# Fitting a nanobody to a 2'-5' RNA ligase

This site on the 2'-5' RNA ligase from Candidatus Shapirobacteria poses a problem of mixed chemistry. Tyrosines and aliphatic side chains lie among charged and hydrogen-bonding groups, so a binder has to cover greasy surface without stranding polar atoms away from water.

Target sequence: MKNLGYVEAKIDEFSIKTFHRLILKICHKNDFYKSDVIDYINGDVTNKLHLTLFYGCNVTGVKLKQLKNYVRNIKLSKLNLGRLFLIPGYKNLYQVLCVEVIDGNNELKNISDDISNFGYDQSVVHDKFTPHLTLAYVNSNYKVPSDIQSPKSVKVKAINYFCE

Starting nanobody: QVQLQESGGGLVQSGGSLRLSCAASRNISDLLEMGWYRQAPGNQRELVASILSTGDKDYVDSVKGRFTISRDIAENTVYLQMNSLNPEDTAVYYCKGVYIRGVYVRIYWGKGTQVTVSS

Modelled complex:
């Protein structure tokens, strides 16, 4: 019952390949961080490229059916991208190399808020909504190279609700 | 889901020892950090000791040399060995677990176990 749900927009496979090549260009083997404990914190993760719209759903029964219907009706086909940036990992053990997803009209923020209103678990620490695509986990001393050209948009392949 | 079960609290005389245990439930995926906090009446909850998955430990100054945090990786259990206890150590001791998923942090607390040190 306490398995948490999340909603993700999966990214098209052409963009996945493009970002994989980018990561190989801007990261050396020794730049990657690989956790001994947390399996998914494991270097280059472009093969799982996605936008998380909300993490931490705690919803069952009728509300879960309503949430799934809401998710099926989300209309996102394209995401506009900004710069590469780094999100510090927990206690600076690593950094998360990301590309910004531009949300100038708050469309993604509103979708995220709608999802959260179906119910969420208090154990999840939610900070400022910062839509992004995670490209890699990198060491805490890694710095994004200057003058990097990256894709300016991606296509959304699917939007799904998952439970852990 | 992650659930934290504390044990080992109780009443002990000054100069005595206690060992606290905190077991994470089966089927947790990963805990990046586990630790002990305590709260005496009228005070804020304060860090006592913590251990990262890397093995790195941290202690509040007032317990250094007296308390030892340890982890049994196979049992996914964290211990707090408390030696040379004094009345100022009297508090409710809470286990904390930190789980990371991507950029998200999940924080779990146990219900607490009372430690009372009599003079």
């Amino acid at each position: 019952m306490k398995n948490l749900g999340y909603v993700e927009a999966k990214i098209d496979e052409f963009s996945i390949k493009t970002f994989h090549r980018l990561i190989l260009k801007i990261c050396h083997k020794n730049d990657f961080y690989k956790s001994d404990v947390i399996d998914y914190i494991n270097g280059d993760v472009t093969n799982k490229l996605h936008l998380t719209l909300f993490y931490g759903c705690n919803v069952t029964g009728v509300k879960l059916k309503q949430l799934k219907n809401y998710v099926r009706n989300i209309k996102l086909s394209k995401l506009n991208l900004g710069r590469l940036f780094l999100i510090p990992g927990y206690k600076n053990l690593y950094q998360v190399l990301c590309v910004e997803v531009i949300d100038g009209n708050n469309e993604l923020k509103n979708i995220s808020d709608d999802i959260s209103n179906f119910g969420y678990d208090q154990s999840v620490v939610h900070d400022k909504f910062t839509p992004h695509l995670t490209l890699a986990y990198v060491n805490s001393n890694y710095k994004v190279p200057s003058d990097i050209q990256s894709p300016k948009s991606v296509k959304v392949k699917a939007i799904n609700y998952f439970c852990e | 889901q992650v659930q934290l079960q504390e044990s080992g609290g109780g009443l002990v005389q000054s100069g005595g020892s206690l060992r606290l245990s905190c077991a994470a439930s089966r089927n947790i995926s990963d805990l990046l950090e586990m630790g002990w906090y305590r709260q005496a009446p009228g005070n804020q909850r304060e860090l006592v000791a913590s251990i990262l998955s890397t093995g790195d430990k941290d202690y509040v100054d007032s317990v250094k040399g007296r308390f030892t945090i340890s982890r049994d990786i196979a049992e996914n259990t964290v211990y707090l060995q408390m030696n040379s206890l004094n009345p100022e150590d009297t508090a409710v001791y809470y286990c904390k677990g930190v789980y990371i998923r991507g950029v998200y942090v999940r924080i779990y607390w146990g219900k607490g176990t009372q430690v009372t040190v009599s003079s």

All structures and outcomes here come from computation, not from experiment. Residues are numbered sequentially along each chain, without an antibody scheme. Each step is compared with the parent, meaning the best design so far.

## CDR1 and CDR2 beside the target's Tyr90 loop

Step 1. The binder's Glu33, in CDR1, hydrogen-bonds to target Tyr90, forms a salt bridge with Lys91 and rests against both. Does the E33V variant lose predicted affinity?

Result: Yes, predicted affinity is lost, and the parent stays. Val33 cannot be placed reliably, but losing the carboxylate that serves both polar interactions is a plausible cause.

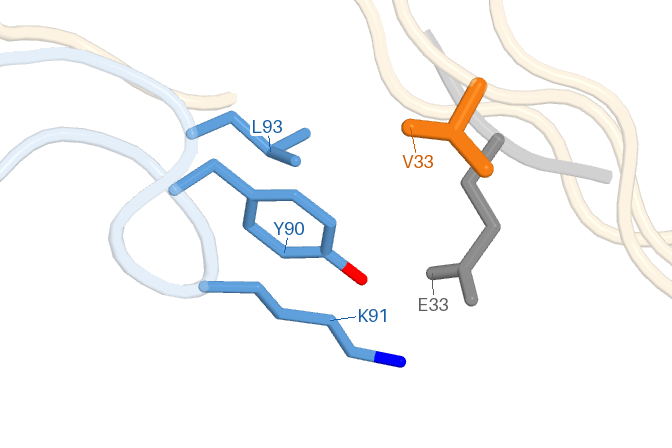
E33V, with the old side chain in gray, the new one in orange, and target Tyr90, Lys91 and Leu93 in blue. Only one of the repeated predictions is pictured each time, with dashes for its possible hydrogen bonds; the text goes by what most predictions agree on, which may be fewer bonds.

Step 2. Next door, binder Leu32 lies against target Ile38, Tyr90 and Leu93. With L32I, is the binder expected to become less sticky?

Result: No, it is predicted to become stickier, and this variant becomes the parent. Ile32 has the same partners, so the contacts offer no clear explanation, though its branching may fit this hydrophobic patch better.

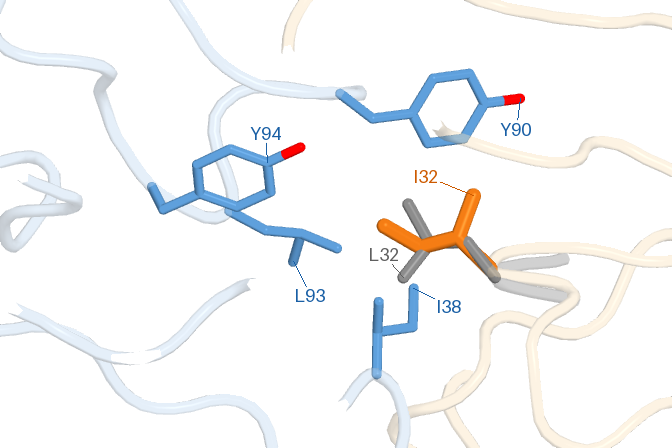
L32I among target Ile38, Tyr90, Leu93 and Tyr94.

Step 3. Binder Ser50, in CDR2, only grazes target Lys91. Could S50G weaken the modelled interaction?

Result: Unlikely; it is predicted to stay similar, and the mutation is not kept. Gly50 makes no lasting contact, while binder Gly102 gains a backbone hydrogen bond to target Tyr40. The serine seems to contribute little.

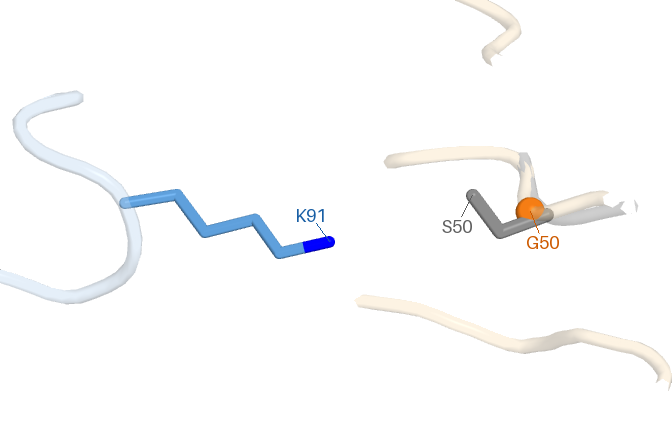
S50G near target Lys91.

## CDR3 and the neighbouring CDR1

Step 4. Binder Tyr99, in CDR3, brushes target Tyr55 and Glu164. If the binder carried Y99K, would its predicted binding get stronger?

Result: No, computed binding stays about the same, so the parent is retained. Lys99 finds no steady partner, which suggests that a nearby glutamate does not guarantee a salt bridge.

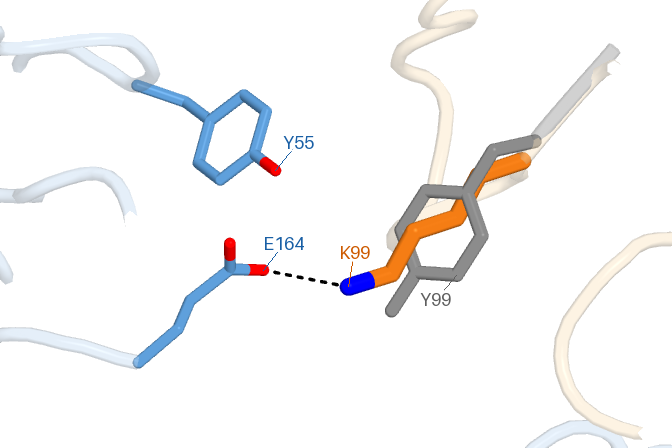
Y99K with target Tyr55 and Glu164.

Step 5. E33D shortens the binder's acid that engages target Tyr90 and Lys91. Does this variant lose predicted affinity?

Result: No, predicted affinity is preserved, and the parent keeps Glu33. Asp33 retains the hydrogen bond and packing with Tyr90 and the salt bridge with Lys91, so either acid apparently reaches.

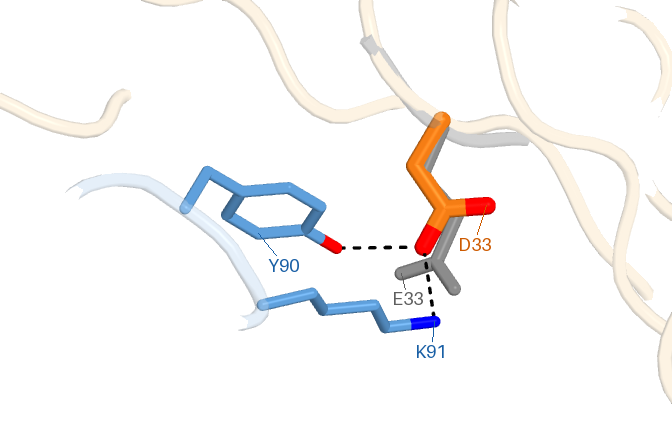
E33D beside target Tyr90 and Lys91.

Step 6. Binder Gly102, in CDR3, has only faint contact with target Tyr40, Tyr94 and Tyr137. With G102L, is the binder expected to become less sticky?

Result: Yes, it is modelled as less sticky, and the mutation is dropped. Leu102 merely skims target Tyr40, His50, Thr52 and Tyr137, although binder Gln1 now leans on target Lys2. Leucine may bring greasy bulk into fairly polar surroundings without packing firmly.

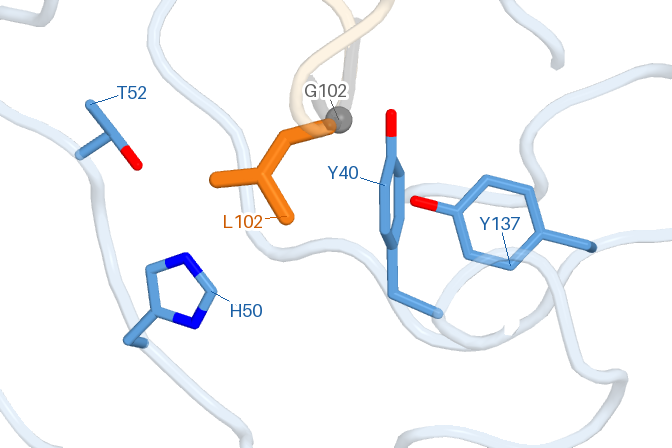
G102L amid target Tyr40, His50, Thr52 and Tyr137.

Step 7. Binder Ile32 contacts target Ile38, Tyr90 and Leu93. In CDR3, Ile100 also meets Tyr90 and makes a backbone hydrogen bond to target Tyr40. Could I32F/I100T weaken the modelled interaction?

Result: Yes, it is predicted to weaken it greatly, and the parent stands. Phe32 adds contacts with target Ile41 and Tyr94, and Thr100 adds a hydrogen bond to Tyr40, but binder Val105 loses its packing against target Val125. Bulk at 32, polarity at 100 or both could be responsible.

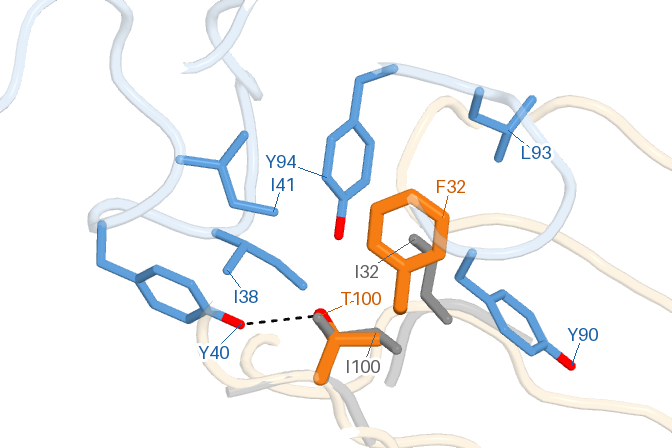
I32F/I100T with target Ile38, Tyr40, Ile41, Tyr90, Leu93 and Tyr94.

Step 8. Binder Asp30, in CDR1, scarcely reaches target Ile38, and Gly102 sits loosely by target Tyr40, Tyr94 and Tyr137. If the binder carried D30I/G102D, would its predicted binding get stronger?

Result: Yes, it is computed to get stronger, and both mutations join L32I in the parent. Ile30 makes a backbone hydrogen bond to Tyr40, and Asp102 hydrogen-bonds to target His132 and Thr134. Elsewhere, binder Leu52 meets target Tyr90, binder Arg106 forms a salt bridge with target Asp121, and target Ile38 trades contact with binder Ile32 for Ser53. Satisfying the polar groups near position 102 is an attractive explanation, but neither mutation is tested alone.

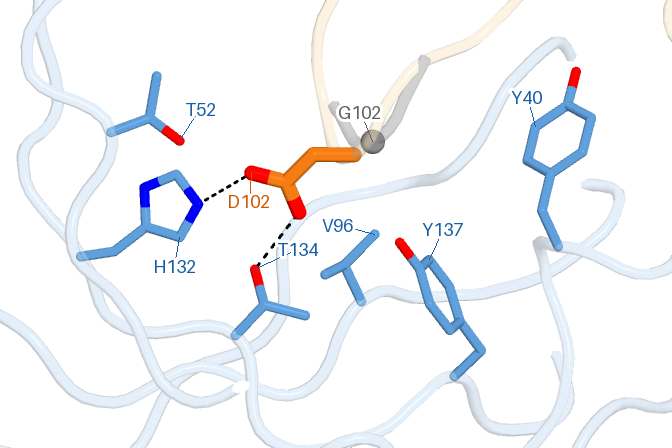
G102D with target Tyr40, His132, Thr134 and Tyr137.

Step 9. Binder Ile32 now rests on target Tyr90 and Leu93, while Glu33 still pairs with Tyr90 and Lys91. Does the I32F/E33K variant lose predicted affinity?

Result: Yes, the predicted loss is large, and both mutations are discarded. Phe32 reaches target Ile38, but Lys33 puts a positive charge beside Lys91. Binder Leu52, Val105 and Arg106 also lose packing with target Tyr90, Val125 and Ser123, respectively. Replacing a salt bridge with repulsion probably hurts, though phenylalanine may share the blame.

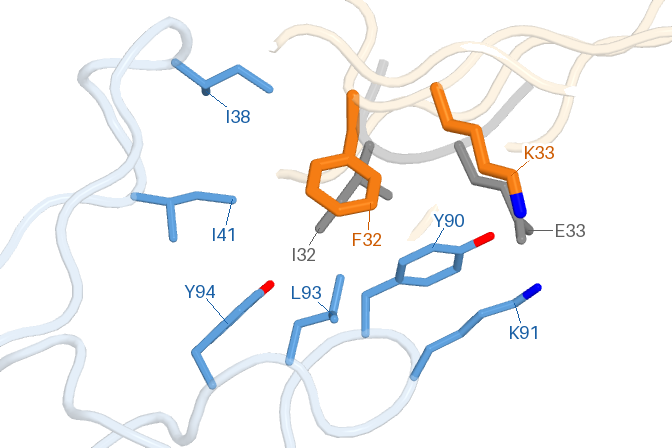
I32F/E33K facing target Ile38, Tyr90, Lys91 and Leu93.

## The flanks of the interface

Step 10. Binder Ser53, in CDR2, touches target Ile38, and Tyr104, in CDR3, lies against target Thr52 and Tyr55. With S53N/Y104A, is the binder expected to become less sticky?

Result: Yes, it is predicted to be less sticky, so the parent is unchanged. Asn53 still touches Ile38, but Ala104 keeps only Tyr55, and binder Leu52 slips off target Tyr90. Removing the aromatic ring may be the cost, although its effect cannot be separated from that of S53N.

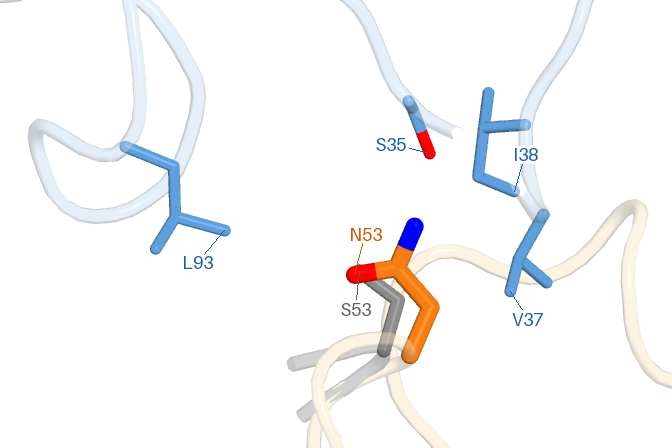
S53N near target Ser35, Val37, Ile38 and Leu93.

Step 11. Binder Ile107, late in CDR3, shares a backbone-to-backbone hydrogen bond with target Ser123 and nestles against Val125. Could I107M weaken the modelled interaction?

Result: Unlikely; it is expected to stay similar, and Ile107 remains. Met107 keeps the hydrogen bond but loses the Val125 packing, and binder Leu52 loses contact with target Tyr90. Those packing contacts appear dispensable in this variant.

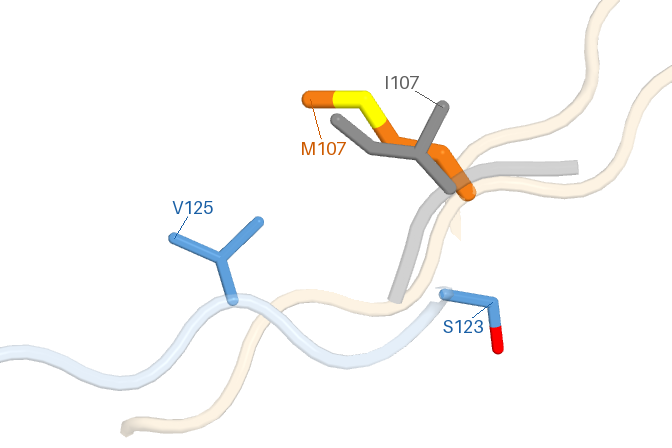
I107M beside target Ser123 and Val125.

Step 12. In the current parent, Glu33 touches target Tyr90 and Lys91, with a hydrogen bond to the first and a salt bridge to the second. If this binder carried E33D, would its predicted binding get stronger?

Result: Yes, modelled binding gets stronger, and E33D enters the parent. Asp33 keeps both polar links and the Tyr90 packing but no longer lies against Lys91, which does not explain the gain. The same mutation is neutral in step 5, so D30I/G102D may seat the binder in a way that suits the shorter acid.

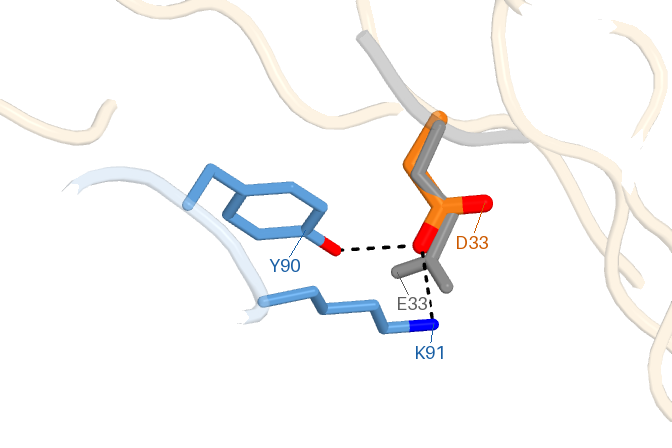
E33D with target Tyr90 and Lys91.

Step 13. I107W puts a large aromatic ring where binder Ile107 meets target Ser123 and Val125. Does this variant lose predicted affinity?

Result: Yes, computed affinity falls, and the mutation is set aside. Trp107 keeps both interactions, and binder Tyr104 gains contact with target His126. The contacts leave the loss unexplained, though tryptophan may be harder to accommodate than isoleucine or flexible methionine.

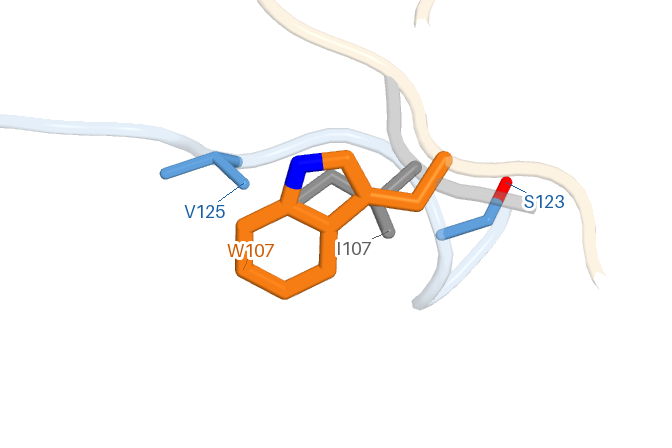
I107W next to target Ser123 and Val125.

## Around the target's Tyr40 and Tyr90

Step 14. Binder Leu52, in CDR2, covers target Tyr90 and Leu93, while Ile100 touches Tyr90 and makes its backbone hydrogen bond to Tyr40. With L52T/I100V, is the binder expected to become less sticky?

Result: Yes, it is predicted to be far less sticky, and neither mutation is kept. Val100 preserves the isoleucine's contacts, but Thr52 only grazes target Lys91 and Leu93. Binder Ser29 and Ile32 pick up target Val37 and Tyr94, respectively, while binder Ile30 and Ile107 lose packing with target Ile38 and Val125. Trimming these side chains may loosen the hydrophobic cluster around Tyr90, with each mutation's share unknown.

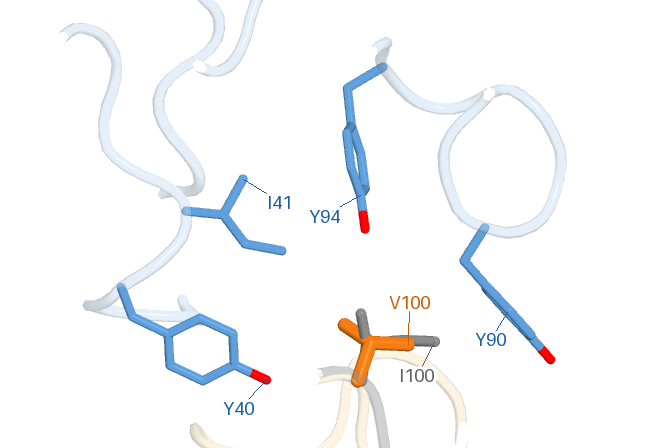
I100V among target Tyr40, Ile41, Tyr90 and Tyr94.

Step 15. I100D places an acid where binder Ile100 engages target Tyr40 and Tyr90. Could it weaken the modelled interaction?

Result: Yes, it is predicted to weaken it sharply, and the parent stays. Asp100 keeps the backbone bond and the Tyr90 contact. Its neighbour Arg101 now leans on Tyr40, losing its hydrogen bond and packing with target Tyr6 and its salt bridge with Glu8. Binder Thr54 gains contact with target Leu93. A charge is probably costly in this hydrophobic spot and may also draw the arginine out of position.

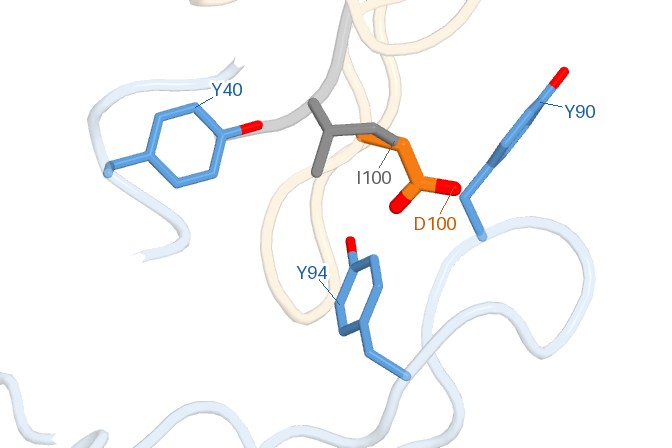
I100D with target Tyr40, Tyr90 and Tyr94.

## The whole interface

The best design is the parent from step 12, carrying D30I/L32I/E33D/G102D. It is predicted to bind far better than the starting nanobody, and its interface is modelled with confidence.

Final sequence: QVQLQESGGGLVQSGGSLRLSCAASRNISILIDMGWYRQAPGNQRELVASILSTGDKDYVDSVKGRFTISRDIAENTVYLQMNSLNPEDTAVYYCKGVYIRDVYVRIYWGKGTQVTVSS

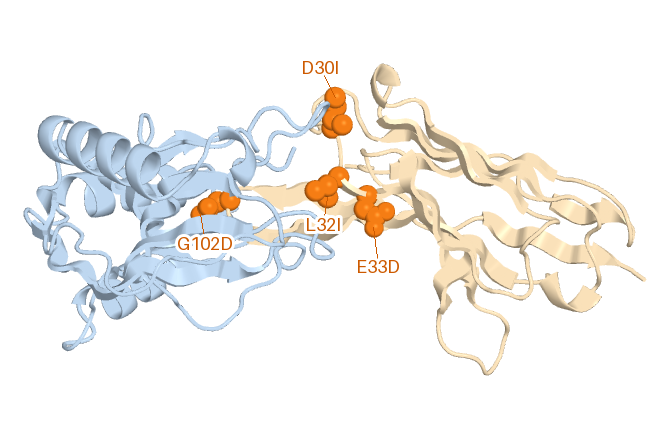
The final complex, with the target in pale blue, the binder in pale orange and the side chains that differ from the start as orange spheres.

What does this target want from a binder? Around its Tyr90 and Leu93, the predictions favor aliphatic side chains, supplied by binder Ile32, Leu52 and Ile100. They also favor an acid at binder position 33 for target Tyr90 and Lys91. Aspartate is preferred there once the binder has Ile30, against target Ile38, and Asp102, bonded to target His132 and Thr134, a pair supported only jointly.

CDR3 carries much of the remaining modelled interface. Its Arg101 pairs with target Glu8 and Glu164, and its Arg106 with target Asp121. Its Val103 and Tyr104 cover the target's strands, while the backbones of Val105 and Ile107 bond to target Val125 and Ser123. Of these binder positions, only 107 is varied alone.

The predictions argue against valine at binder position 33, an acid at 100, leucine at 102 and tryptophan at 107. On the less certain evidence of paired mutations, they also discourage phenylalanine at 32, lysine at 33 and smaller side chains at 52, 100 and 104.